A protein face built mostly from β-strands poses an awkward chemical problem: nonpolar side chains lie among polar and charged ones, and a binder must cover the former while finding partners for any of the latter it shields from water. The target here, a thioesterase domain-containing protein, presents such a face to a 67-residue minibinder. All structures and binding effects described come from calculation, not experiment.

Target sequence: MMDSGDVIREFQKLAESADATELSILSGLISGLKARREQRKYSYISSLLQLNKNICTDGTRLTMTMPNTPLVHNELNITHGGMIATLIDTAMGTLASSTVPKGHATVTTDIQVRYVKPAIGDSLTCTCELIHTGSKTIIIVGKVHRDDGELCAVSTGNFFILKMQDARK

Starting binder: GPFDFDEREEFEEMKENMRERFEEAMEEMKDNPDFGEEEREEFEEAMEEFMERFEAFVDEEMEEDRR

A model of the two together, with the target as the first chain:
């Protein structure tokens, strides 16, 4: 594992020879790590992807926006399907966790994603909505829109609610 | 491309996949002592809510009567 001196030297070499795309990625990663230091409750992936979340006033909807930067592109310069799934999973998981009382956890049983249009543009926004919240189950549905308003994915998710001691089996 | 599907057909498949998953979950839990009649009724209600509300959720994108 590299020590901090090694990291500094390698980072400097990379940055000095980087093209505009590489510089934008490096800059985003630095900003993400700095932002996480200010908001330590966020995961590294959420911070490095610069995910931004909002919950509706009634608590049944959550929107989460992911910048569509080269970091998340596939080889066709469209958002990678796996990164869209990550956005959805983070949004749905956040909403599901917000619905359970202390001492309980949620367990994802499945998530399905249908990609309906290429995810191009400057950002993608997942809007997810609680469909069912019961004593044992949570159902969430989601849509992903491009910043031009076009729908690019639709998703469903199922979650079980377990007491923490049951969640450890 | 892979994104030029009939969106209505895709959404119907998603609904059927969810129905299958609910039926599988209920069968898998039929002998679970923590999953009794009340929990089964909750699953069935959840499925009915999903079918109705998922259609409305995606119809927001495909409003047919917009004037």
């Amino acid at each position: 594992m590299m020590d901090s001196g090694d990291v500094i030297r390698e980072f400097q070499k990379l940055a000095e020879s980087a093209d505009a795309t590489e510089l934008s990625i490096l800059s985003g990663l630095i900003s993400g790590l700095k932002a996480r230091r200010e908001q330590r409750k966020y995961s590294y992936i959420s911070s490095l992807l610069q995910l931004n979340k909002n919950i509706c006033t009634d608590g049944t909807r959550l929107t989460m926006t992911m910048p569509n930067t080269p970091l998340v592109h596939n080889e066709l310069n469209i958002t990678h399907g796996g990164m869209i799934a990550t956005l959805i999973d983070t949004a749905m998981g956040t909403l599901a966790s917000s619905t359970v009382p202390k001492g309980h956890a949620t367990v994802t049983t499945d998530i399905q994603v249908r990609y309906v249009k290429p995810a191009i543009g400057d950002s993608l926004t997942c809007t997810c909505e609680l469909i069912h919240t019961g004593s044992k189950t949570i159902i969430i549905v989601g849509k992903v829109h491009r910043d031009d308003g076009e729908l690019c994915a639709v998703s469903t998710g199922n979650f079980f609610i377990l007491k923490m001691q049951d969640a450890r089996k | 491309g892979p994104f030029d599907f009939d969106e209505r057909e895709e959404f119907e498949e998603m609904k059927e996949n969810m129905r299958e998953r609910f039926e599988e979950a209920m069968e898998e839990m039929k002998d679970n002592p923590d999953f009794g009649e009340e929990e089964r009724e909750e699953f069935e209600e959840a499925m009915e809510e999903f079918m109705e509300r998922f259609e409305a959720f995606v119809d927001e994108e495909m409003e047919e009567d917009r004037r």

Each design edits the parent sequence, meaning the best one so far. The starting binder cannot be placed reliably on the target.

What does A46R+F57Y, in the binder's second helix, do? The predicted effect is negative. The edits add a positive charge and a hydroxyl group, but neither version has a dependable pose, so contacts cannot explain the result.

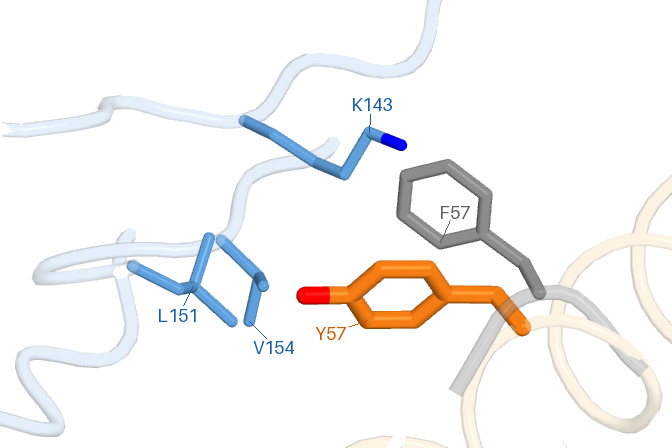
F57Y near target Lys143, Leu151 and Val154, with the old binder overlaid on the new pose, the old side chain gray, the new one orange and target residues blue. These views use one predicted model apiece and draw its polar contacts as dashes; the text counts only contacts that most of the models share.

How do smaller residues at the same positions, A46G+F57S, fare? They are disfavored by the calculation, and the placement stays uncertain. Glycine and serine both support helices poorly, which may contribute.

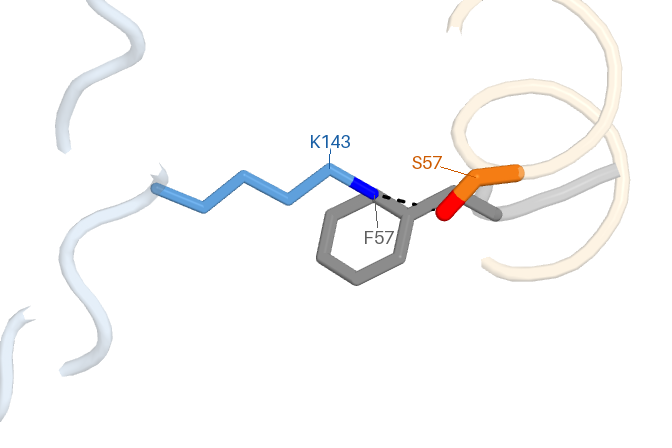
F57S near target Lys143, with the old binder overlaid on the new pose.

What follows from D4W+E42H+F54M, spread over both binder helices? The modelled interaction gets weaker. Two acidic side chains are removed, but without a trustworthy pose no contact can be blamed.

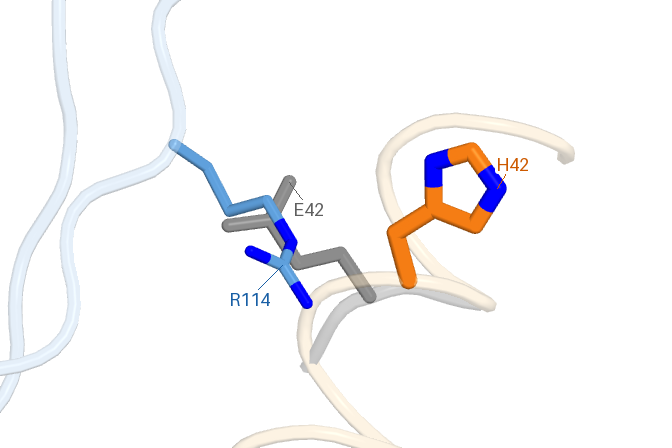
E42H near target Arg114, with the old binder overlaid on the new pose.

What about a tyrosine in each helix, F11Y+A46Y? This pair is expected to reduce affinity. The binder still has no settled position, leaving the cause unclear.

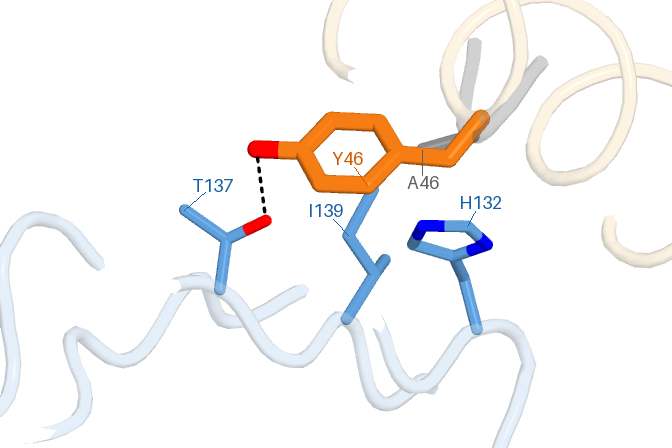
A46Y with target His132, Thr137 and Ile139.

How does A46D+F50G, in the second helix, compare? The modelled interaction gets far stronger, and this design becomes the parent sequence. A defined pose appears, in which binder Asp46 hydrogen-bonds to target His132 and Thr137 and to the backbone of Ser135, Lys136 and Thr137. A short carboxylate is well suited to gathering the backbone NH groups of such a loop. Binder Gly50 only grazes target His132 and Ile139, suggesting that removing the ring lets the helix approach closely. The edits arrive together, so neither earns sole credit.

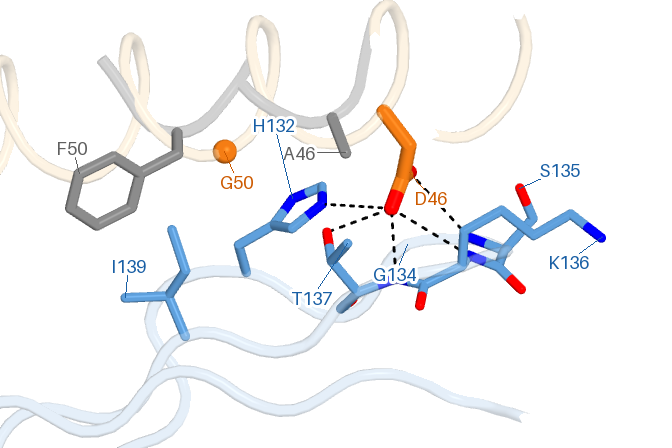
A46D+F50G with target His132, Gly134 to Thr137 and Ile139, with the old binder overlaid on the new pose.

What happens with E13Q+D34W? Predicted affinity is about unchanged, and the parent sequence stays. In the first helix, binder Gln13 gives up a salt bridge to target Arg114. In the binder's loop, Trp34 loses one to target Lys169, but rests against Leu162 and Asp166 and removes a negative charge near the latter. These and other shifts may cancel out.

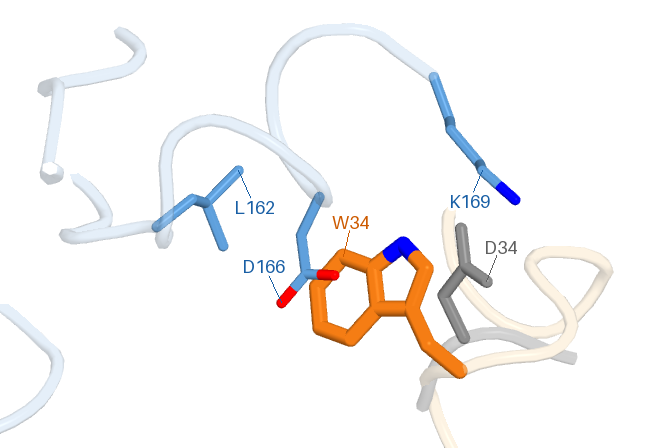
D34W with target Leu162, Asp166 and Lys169.

Where does E10L+F43Y lead? It is expected to enhance affinity, and both edits are carried forward. In the first helix, binder Leu10 trades a salt bridge with target Arg114 for packing against Arg114 and Val154. In the second, Tyr43 keeps the old ring's contacts with target Lys136 and Phe160, exchanges Thr137 for Leu162, and hydrogen-bonds to the Ile161 backbone. Together, the added nonpolar cover and new hydrogen bond plausibly outweigh the losses, which include binder Glu39's salt bridge to target Lys136.

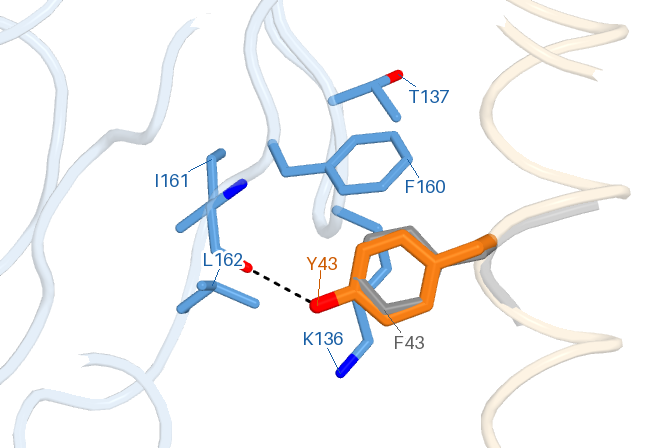
F43Y with target Lys136, Thr137, Phe160, Ile161 and Leu162.

What is the effect of F3W+F5M+M14A, all in the first helix? The calculation disfavors it. Binder Met14 lies across target Gln112, Arg114, Val154, Ser155 and Thr156, whereas Ala14 reaches only Thr156. Binder Met5 loses the phenylalanine's contacts with target Val116 and Leu151, and binder Trp3 merely brushes Val116. Thinner coverage of the sheet is a likely cause.

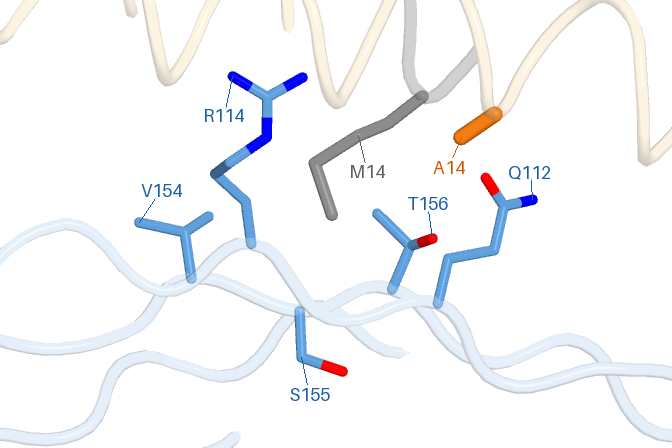
M14A with target Gln112, Arg114 and Val154 to Thr156.

How does the binder respond to M14T+G50H? The predicted effect is strongly negative, and no reliable pose remains. Threonine lacks methionine's reach across the sheet, while histidine adds a ring where the binder passes close to target His132 and Ile139. Either could upset the fit.

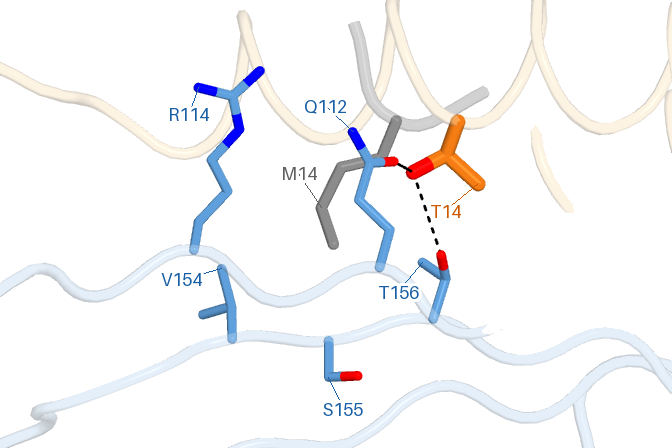
M14T with target Gln112, Arg114 and Val154 to Thr156.

What comes of D46Y+G50L? The modelled interaction gets much weaker, and the binder's placement becomes uncertain. Tyrosine probably cannot reproduce the hydrogen bonds from binder Asp46 to the target loop, and leucine may crowd the surface a helical turn away.

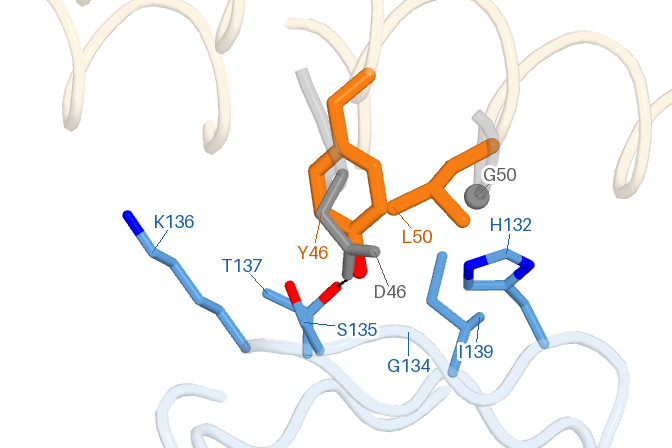
D46Y+G50L with target His132, Gly134 to Thr137 and Ile139.

How does F11Y+M14R+F35L perform? A large drop in affinity is predicted. Binder Tyr11 loses contact with target Val154, and Leu35, in the binder's loop, no longer meets target Leu162 and Asp166. Binder Arg14 only skims target Val141, Ser155 and Thr156, perhaps because its charge is unwelcome near target Arg114. The salt bridge from binder Glu7 to target Lys143 also disappears.

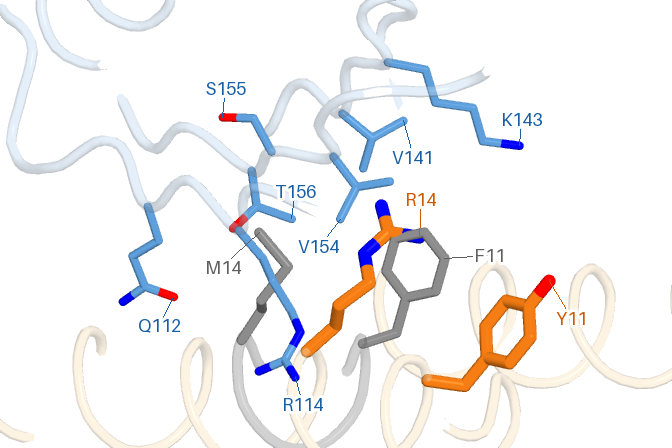
F11Y+M14R with target Gln112, Arg114, Val141, Lys143 and Val154 to Thr156.

What does E13Y+D34E change? It weakens the modelled interaction. Binder Tyr13 replaces the salt bridge to target Arg114 with a hydrogen bond and packing. Binder Glu34 keeps the bridge to target Lys169 but sits near the like-charged Asp166. Poorer charge matching may be responsible, although the Arg114 bridge was lost at no net cost in E13Q+D34W.

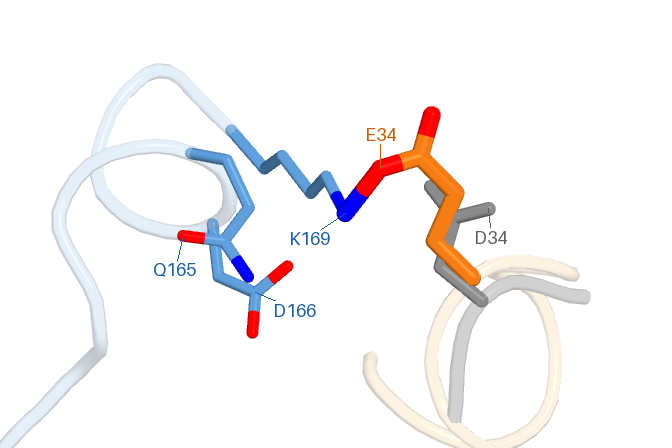
D34E with target Gln165, Asp166 and Lys169.

What if the first helix carries M14E+N17E+F22M? The predicted effect is negative. Binder Glu14 contacts only target Thr156, and binder Met22 loses the ring's contact with target Phe160. Binder Glu17 swaps a hydrogen bond to target Gln112 for a salt bridge to Arg114, and binder Arg21 pairs with target Asp110. The new ion pairs apparently fail to repay the lost packing.

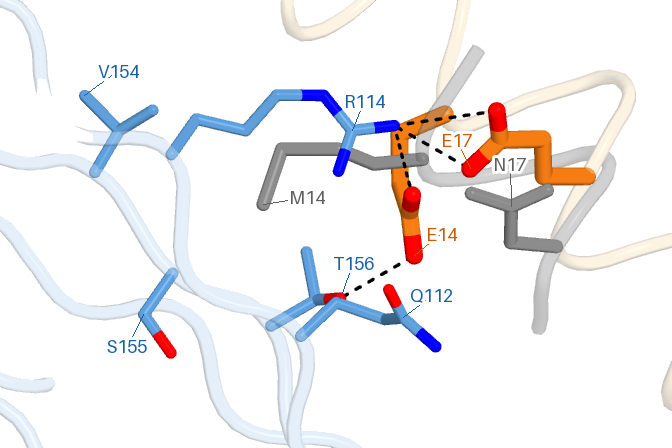
M14E+N17E with target Gln112, Arg114 and Val154 to Thr156.

How does M14Y+D46E+F57L turn out? It is heavily disfavored by the calculation, to a degree the contacts do not readily explain. Binder Tyr14 keeps most of methionine's contacts and adds hydrogen bonds to the target backbone, while binder Glu46 still engages the target loop. However, Glu46 loses a hydrogen bond to target His132, and binder Leu57 loses target Val141. The longer acid might displace the helix, but its effect is not isolated.

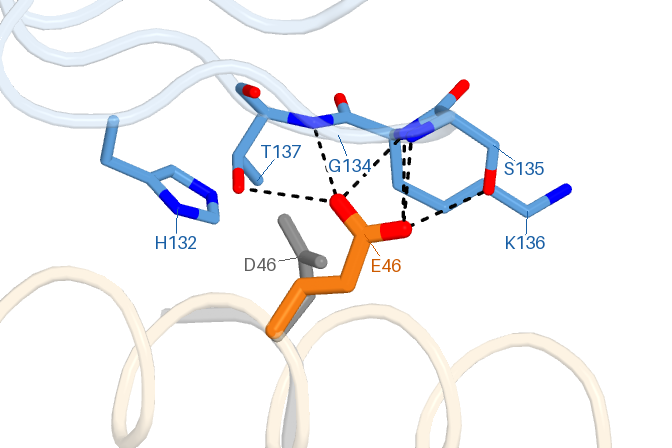
D46E with target His132 and Gly134 to Thr137.

What results from L10W+F22I, in the first helix? The modelled interaction stays about the same, so neither edit is kept. Binder Trp10 extends leucine's contacts to target Ser155 and Thr156, while binder Ile22 loses target Phe160 and binder Glu13 loses its bridge to target Arg114. Gains and losses seem to balance.

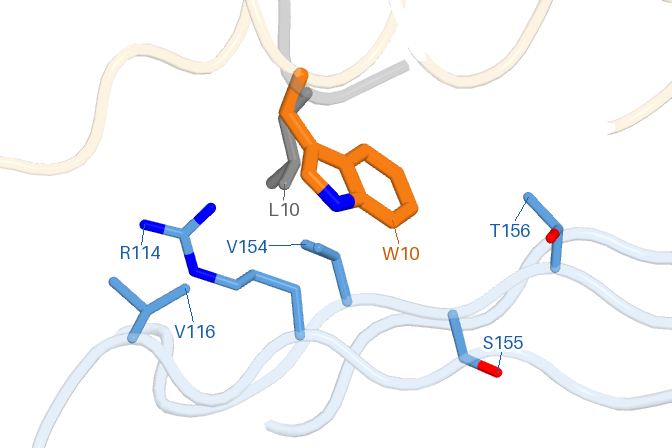
L10W with target Arg114, Val116 and Val154 to Thr156.

How do the charged replacements F5D+G50R fare? They are expected to reduce affinity sharply, and the binder can no longer be placed with confidence. Aspartate is a poor substitute for binder Phe5 against target Val116 and Leu151, and arginine probably lacks room where glycine faced target His132 and Ile139.

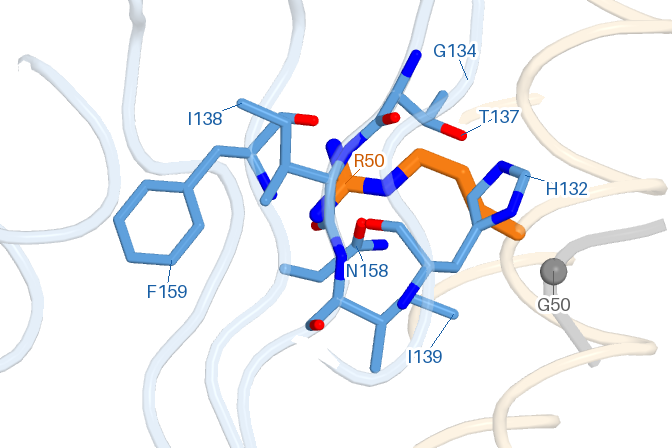
G50R overlaid on the parent sequence's pose, with target His132, Gly134, Thr137 to Ile139, Asn158 and Phe159.

What does M14F+F54L+E60D do? The calculation favors it, and all three edits are kept. Binder Phe14 retains methionine's contacts across the sheet, including the backbone hydrogen bond to target Gln112, and its rigid ring may fill that space better. In the second helix, binder Leu54 meets target Ile131 instead of Val141 and Thr156, while position 60 makes no lasting contact before or after. Binder Phe11 also gains target Thr156, and binder Arg21 hydrogen-bonds to the backbone of target Thr109. No single edit can be credited.

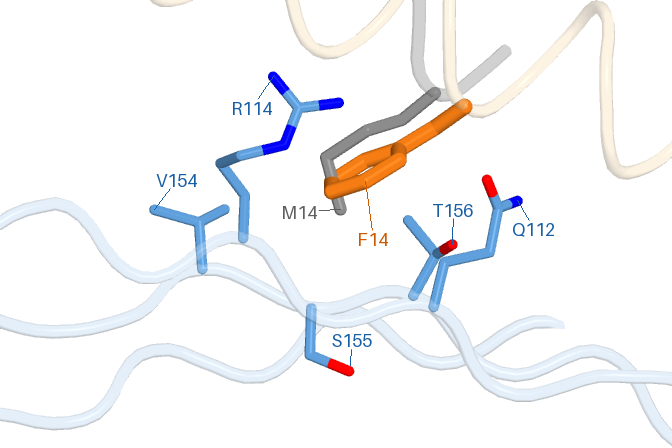
M14F with target Gln112, Arg114 and Val154 to Thr156.

The best design overall carries E10L+M14F+F43Y+A46D+F50G+F54L+E60D. Its interface is modelled with confidence, and its predicted interaction is far stronger than that of the starting binder.

Final binder: GPFDFDERELFEEFKENMRERFEEAMEEMKDNPDFGEEEREEYEEDMEEGMERLEAFVDDEMEEDRR

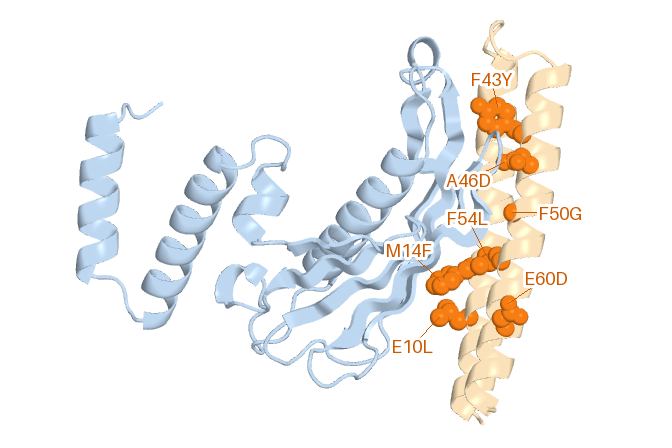
The final complex, with the target pale blue, the binder pale orange and side chains that differ from the start as orange spheres.

Against this target, the predictions favor a binder with Asp46 hydrogen-bonded to the target's His132 to Thr137 segment, paired with a minimal residue, Gly50. They also favor nonpolar cover for the sheet: binder Leu10, Phe11 and Phe14 around target Val154, binder Leu54 and Phe57 against target Ile131, and binder Phe22, Phe35 and Tyr43 over the target's Phe160 and Leu162 patch, where the tyrosine adds a hydrogen bond to the backbone. Acidic binder residues complement target Arg114, Lys136, Lys143 and Lys169. Although the evidence comes from combined edits, the predictions argue against replacing binder Asp46, adding bulk at position 50, putting small or charged residues at position 14, or giving up packing for extra salt bridges.